# Sixteen-Residue Lessons at a Helical Surface: Editing a MinibinderThe target is an XRE family transcriptional regulator from Aquimarina, and the sequence shown may be only one domain of it.

Target sequence: MGLPELAHAIRKELSVNEIKQAAKEFGLSHFYFTQKIKSIDTSRDDLLRAVECLLKVHNAKNDKIQELYTKFLKEYENKK

Starting binder sequence: MSKKDKILYDAADDSFVELYEKYPDRKEFEKAASKVILEVKKISPVVFEKLVKDPKDHGYNFVEELKNQ

In silico complex, binder last:
């Protein structure tokens, strides 16, 4: 599972209003945030920031999602 | 922008998400989105200008074409 797939999985668990709040935290409109997540050209930095914004709104009670996020952060830091 | 203009902008922006997910074909999306933008122009030229002239919206070259209509 890659970062785009993780972002999509989190988005599917959120209401429209929660996604809009995440977009506000990221600094984009609802539409441009959606484009940022779905575009193949989006950098790993932007995808990680987008996932962070989605998780803040999700009130991450799901330990599995949090574990996957932590795993991606470690892989990102190792590849820098 | 006024409070009314912000509400209209947000409504248009939400509709673009719906159209973007409904129409994976770029030309069909542009056709539908253009109708929304032209309706916005009738209601508020200020919101229209923001939708068309926002430099952060570089993914919407068809919006530049609407400026000339």
């Amino acid at each position: 599972m890659g970062l785009p797939e993780l972002a999509h999985a989190i988005r599917k668990e959120l209401s429209v209003n929660e996604i809009k709040q995440a977009a506000k935290e990221f600094g984009l409109s609802h539409f441009y945030f959606t484009q940022k997540i779905k575009s193949i050209d989006t950098s790993r930095d932007d995808l990680l920031r987008a996932v962070e914004c989605l998780l803040k709104v999700h009130n991450a009670k799901n330990d599995k999602i949090q574990e996957l996020y932590t795993k991606f952060l470690k892989e990102y830091e190792n590849k820098k | 922008m006024s409070k009314k203009d912000k509400i209209l902008y947000d409504a248009a922006d939400d509709s673009f998400v719906e159209l973007y997910e409904k129409y994976p074909d770029r030309k069909e999306f542009e056709k539908a989105a253009s109708k929304v933008i032209l309706e916005v122009k009738k209601i508020s030229p200020v919101v229209f200008e923001k939708l068309v002239k926002d430099p952060k919206d570089h993914g919407y070259n068809f919006v530049e074409e609407l400026k000339n209509q």

Structures and outcomes alike are computed, not measured: each effect comes from comparing how a structure prediction model scores the interfaces.

## The loop at position 60

Step 1 makes the edit Y60->W in the binder, in the loop after its third helix. The parent, meaning the best design so far, is here the starting design. Its modelled placement on the target is too uncertain to say what Y60 touches.

The edit is computed to be favorable, and W60 is carried forward. The complex now settles into a readable arrangement, with W60 packing against the target's F31, Y32 and Q35 and hydrogen bonding to Q35. Tryptophan's larger aromatic surface probably helps it cover this patch.

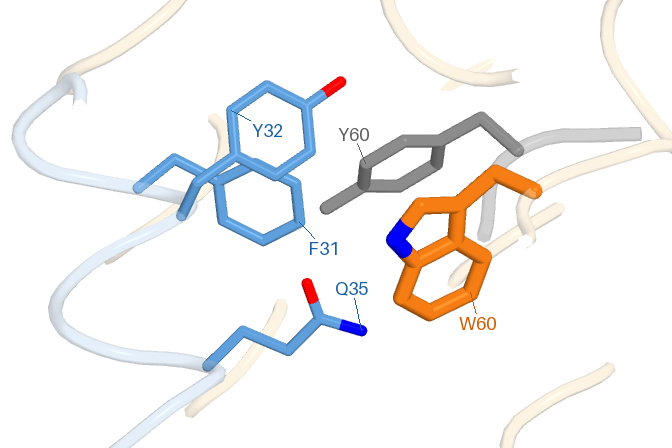
Close-up of Y60->W, with the old side chain in gray, the new one in orange and the target's F31, Y32 and Q35 in blue. The close-ups each come from a single predicted structure, whose polar contacts are dashed; the text follows the consensus of the predictions, so the two can differ.

## The first helix: Y20, D14 and F16

Step 2 is Y20->R. In the parent, the binder's Y20 sits on helix 1 and packs against the target's F31, Q35 and K38.

Predicted affinity is lower, so Y20 stays. The model no longer places the binder reliably, which leaves R20 without contacts to describe. A likely reason is that arginine gives up the aromatic ring and brings a positive charge towards K38, which is also positive.

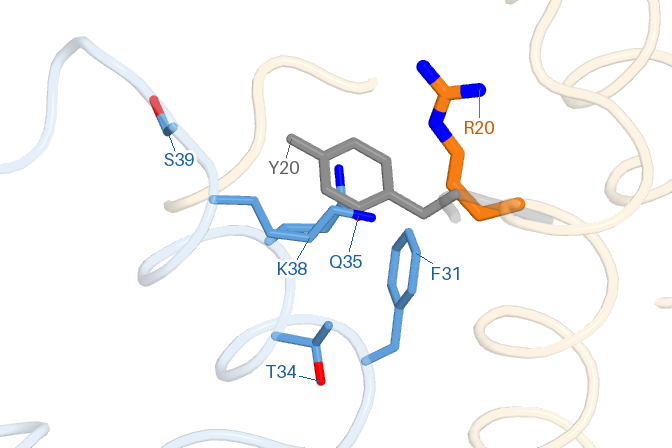
Close-up of Y20->R, with the target's F31, T34, Q35, K38 and S39.

Step 3 turns to D14, also on helix 1, with the edit D14->N. The aspartate forms a salt bridge with the target's K20 and a hydrogen bond to its H30.

This is predicted to be severely damaging, and the parent is kept. No dependable contacts can be read for N14. Asparagine is nearly the same size as aspartate but neutral, so the loss of the charge that pairs with K20 is the probable cause.

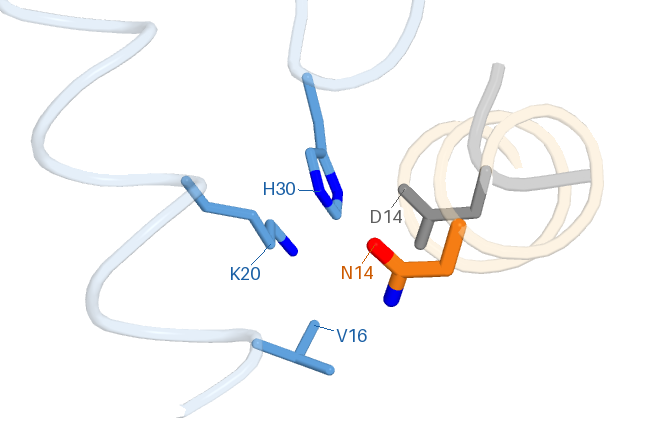
Close-up of D14->N, with the target's V16, K20 and H30.

Step 4 is F16->Y, on the same helix. F16 packs against the target's F31.

Computed binding goes down by a wide margin, and F16 remains. Again the predicted pose is unsettled, so Y16's surroundings are unknown. The two side chains differ only by a hydroxyl group, which suggests that added polarity is unwelcome beside F31.

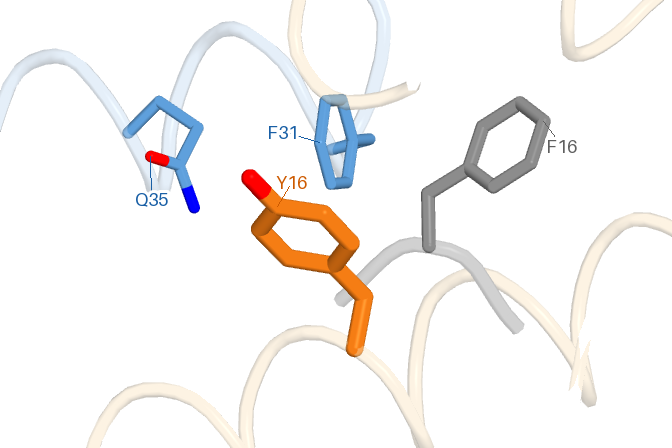
Close-up of F16->Y, with the target's F31 and Q35.

## The third and second helices: H58 and F29

Step 5 moves to helix 3 of the binder with H58->Y. The histidine packs against the target's Y32.

The variant is expected to be a weaker binder, and the parent stands. Y58 has no trustworthy position on the target. Tyrosine is aromatic too, so an aromatic ring by itself seems not to be enough at this position.

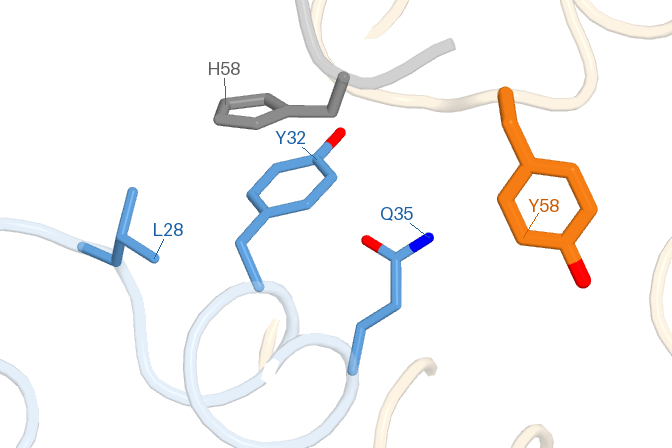
Close-up of H58->Y, the variant laid onto the earlier design's pose, with the target's L28, Y32 and Q35.

Step 6 is F29->W, on helix 2. F29 is another binder residue that packs against the target's F31.

The edit is computed to be highly unfavorable and is dropped. The model gives no clear view of W29 at the interface. Tryptophan is aromatic but bulkier than phenylalanine, so one plausible reading is that the extra size does not fit here.

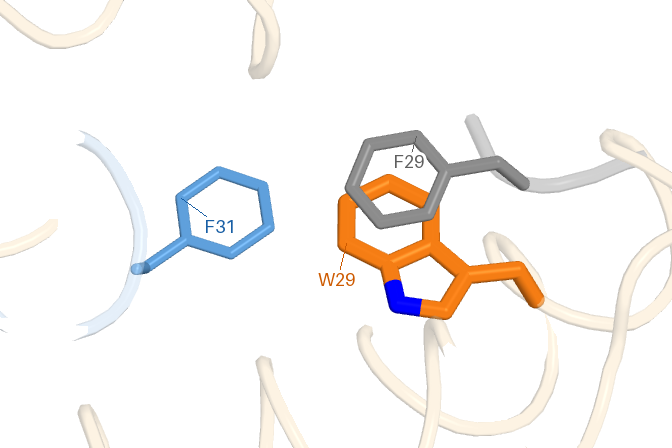
Close-up of F29->W, with the target's F31.

## The first helix again: D13 and F16

Step 7 is D13->N, next door to D14. The side chain of D13 hydrogen bonds to the target's S29 and to the backbone of H30 and F31, and it also packs against F31.

The change is predicted to be very damaging, so D13 is retained. N13 cannot be placed with any confidence. Asparagine is close in size and can still hydrogen bond, so the negative charge itself probably matters, even though no salt bridge is modelled at D13.

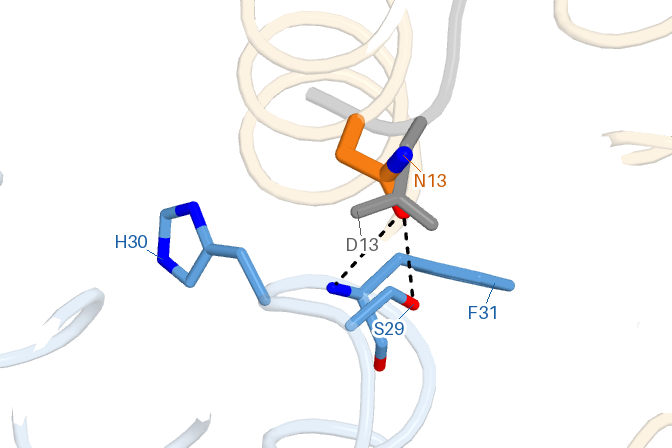
Close-up of D13->N, with the target's S29, H30 and F31.

Step 8 returns to the binder's F16, which packs against the target's F31, this time with F16->M.

The methionine variant is expected to be a weaker binder, and the parent is unchanged. Where M16 would sit is unclear from the model. Methionine is nonpolar but has no ring. Taken with the tyrosine result, this suggests that the position favors a side chain that is both aromatic and free of polar groups.

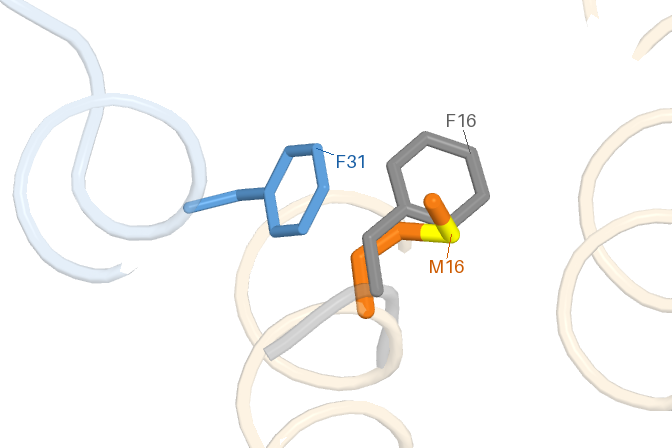
Close-up of F16->M, with the target's F31.

## The loop and the third helix: positions 60, 55 and 58

Step 9 is W60->T, at the loop position edited first. W60 packs against the target's F31, Y32 and Q35 and hydrogen bonds to Q35.

Predicted affinity is lower, and W60 is kept. T60 has no reliable modelled contacts. Threonine can hydrogen bond, but it is small and has no aromatic ring, so the lost packing surface is the likelier problem.

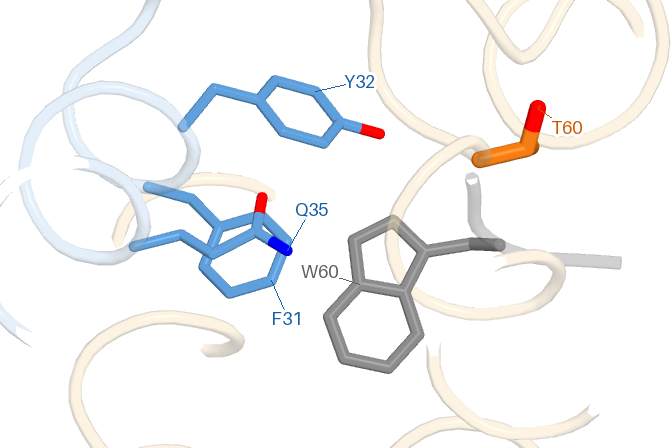
Close-up of W60->T, the variant laid onto the earlier design's pose, with the target's F31, Y32 and Q35.

Step 10 is P55->A, on helix 3. P55 makes only marginal contact with the target's Y32.

Computed binding goes up by a large amount, and A55 joins W60 in the new parent. The backbone of A55 now hydrogen bonds to Y32. Elsewhere, two contacts disappear: V17 no longer packs against the target's T34, nor W60 against Q35. Proline's ring limits what its backbone can hydrogen bond to, so relieving that limit may outweigh the lost packing.

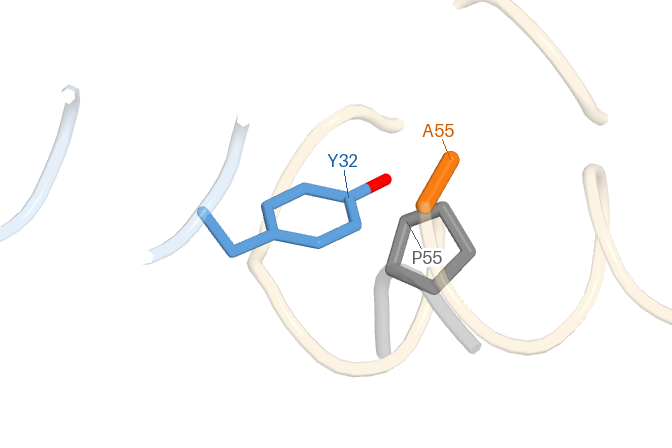
Close-up of P55->A, with the target's Y32.

Step 11 is H58->I, a second edit at the histidine that packs against the target's Y32.

It is predicted to be badly damaging, and H58 stays in place. The model does not settle on a pose, so I58 has no contacts to report. Isoleucine is nonpolar and not aromatic, which hints that a greasy side chain cannot stand in for histidine.

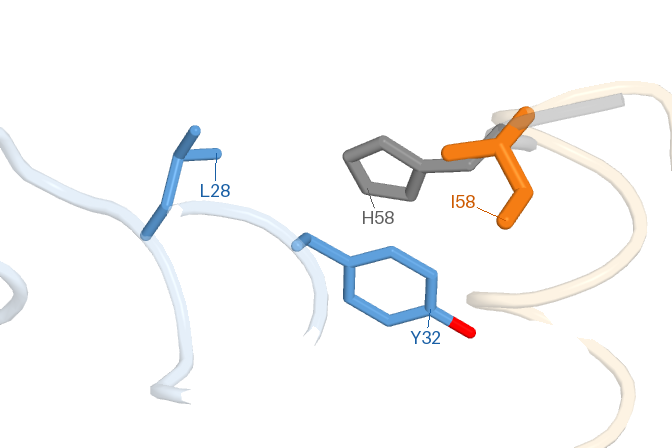
Close-up of H58->I, the variant laid onto the earlier design's pose, with the target's L28 and Y32.

## The start of the first helix: Y9

Step 12 is Y9->F, near the beginning of helix 1. Y9 only grazes the target's S29 and Y32.

The edit is predicted to be tolerated, with essentially no change, and it is not carried forward. F9 has no lasting contact with the target. Other binder residues gain some: Y20 packs against K38, E21 forms a salt bridge with R11, and D54 packs against Y32. Why these gains bring no predicted benefit is not clear from the contacts.

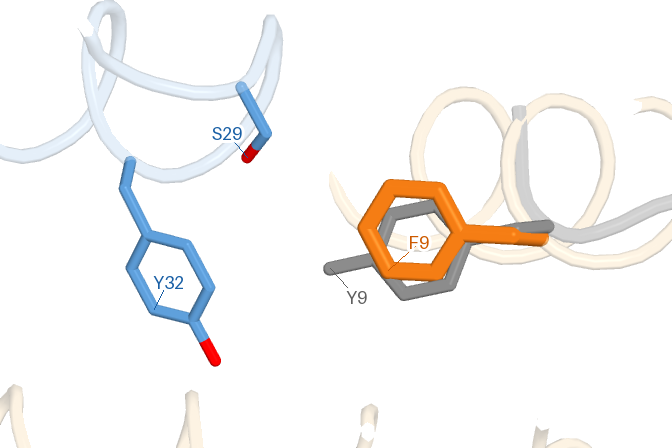
Close-up of Y9->F, with the target's S29 and Y32.

## Charge at positions 58 and 21

Step 13 is H58->D. As before, the parent's H58 packs against the target's Y32.

The aspartate is computed to be unfavorable, and the parent holds. This time the pose is readable: D58 still packs against Y32, and the binder's D54 now does so as well. The listed contacts therefore do not explain the loss.

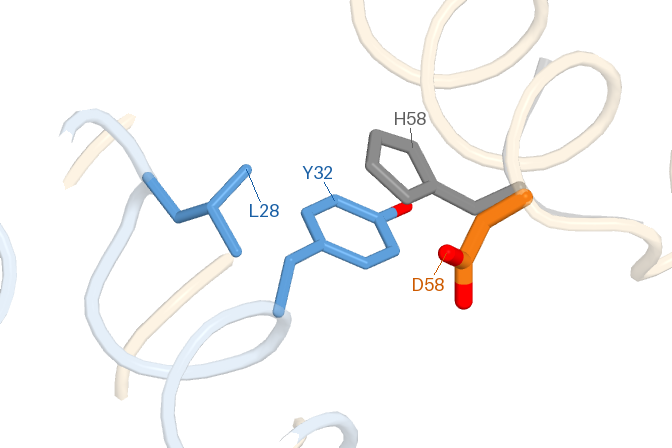
Close-up of H58->D, with the target's L28 and Y32.

Step 14 is E21->D, towards the end of helix 1. E21 comes only marginally close to the target's R11 and K38.

The edit is predicted to be advantageous, and D21 is carried forward with W60 and A55. D21 forms salt bridges with both R11 and K38. Nearby, V17 and Y20 now pack against T34, and the backbone of Y20 hydrogen bonds to K38. The charge is the same in both residues, so the shorter side chain probably suits this spot better.

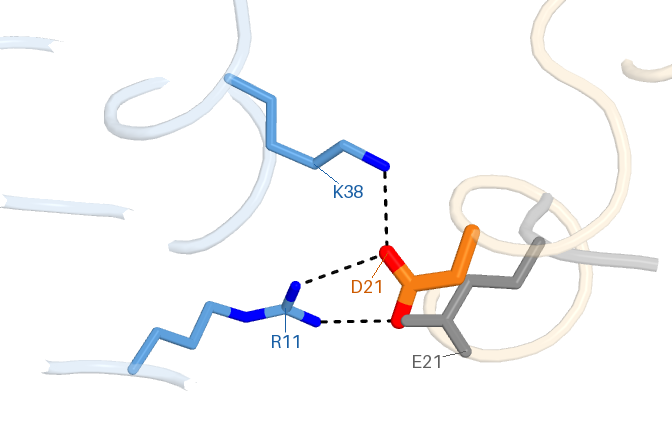
Close-up of E21->D, with the target's R11 and K38.

## Positions away from the target: I7 and N61

Step 15 is I7->A, on helix 1. I7 has no lasting contact with the target.

Predicted affinity is about the same, and the parent is kept. A7 makes no lasting contact either, which fits the flat result.

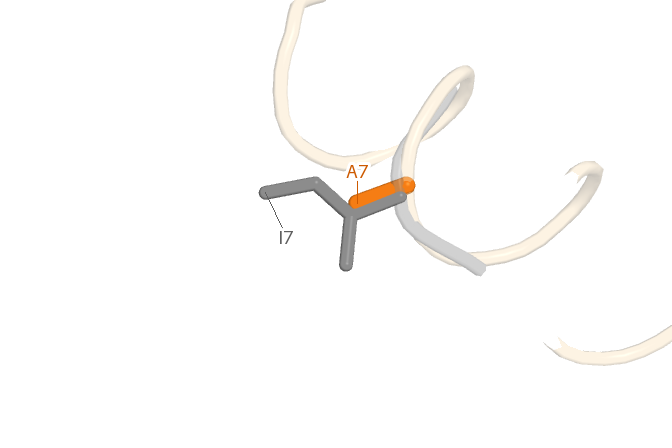
Close-up of I7->A, where no target residue is close enough to be drawn.

Step 16 is N61->V, at helix 4, just past W60. N61 likewise has no steady contact with the target.

The edit is computed to be neutral, and N61 stays. V61 also stays clear of the target. The hydrogen bond from Y20's backbone to the target's K38 is lost, yet the prediction hardly moves, so that bond may contribute little.

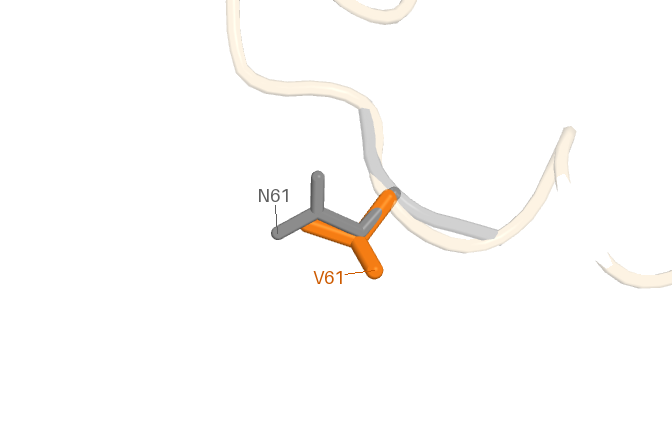
Close-up of N61->V, where no target residue is close enough to be drawn.

## The resulting design

The overall best is the parent from step 14, which carries Y60->W, P55->A and E21->D. It is predicted to be a far stronger binder than the starting design, and its modelled interface is a confident one.

Final binder sequence: MSKKDKILYDAADDSFVELYDKYPDRKEFEKAASKVILEVKKISPVVFEKLVKDAKDHGWNFVEELKNQ

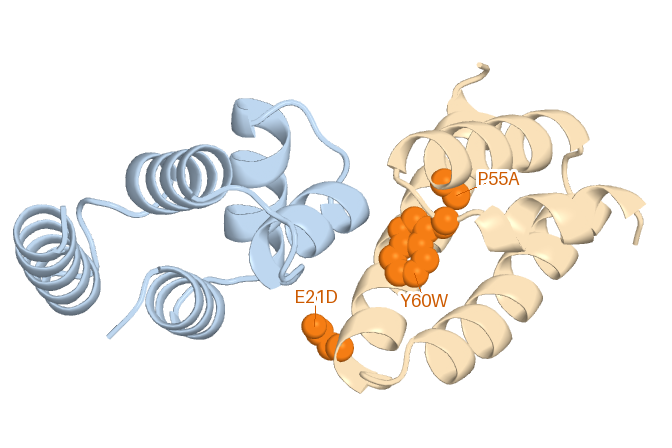
The whole final complex, with the target in pale blue, the binder in pale orange and the side chains that differ from the start as orange spheres.

## What this target wants from a binder

The predictions favor an aromatic, nonpolar cluster around the target's F31. In the binder, F16 and F29 serve this role: at 16, both a hydroxyl and the loss of the ring are predicted to hurt, and at 29 a larger ring does. Y20 packs on the same region and reaches K38, where a positive replacement is disfavored. At 60, tryptophan is preferred over both tyrosine and threonine, so a large aromatic side chain looks best beside F31 and Q35.

They also favor negative charge on the binder's first helix. D13 and D14 each lose heavily when made neutral, with D14 facing the target's K20. At 21, aspartate is preferred over glutamate near R11 and K38, so length seems to matter as well as charge.

Around the target's Y32, alanine at 55 is favored over proline, probably because it frees the backbone to hydrogen bond. Histidine at 58 is preferred over tyrosine, isoleucine and aspartate, though the contacts do not fully show why.

What to avoid, on these predictions, is a neutral stand-in for either aspartate at 13 or 14, a positive charge near K38, polar additions beside F31, and proline at 55. The edits tried at 7, 9 and 61 change little, so those positions appear to offer more freedom.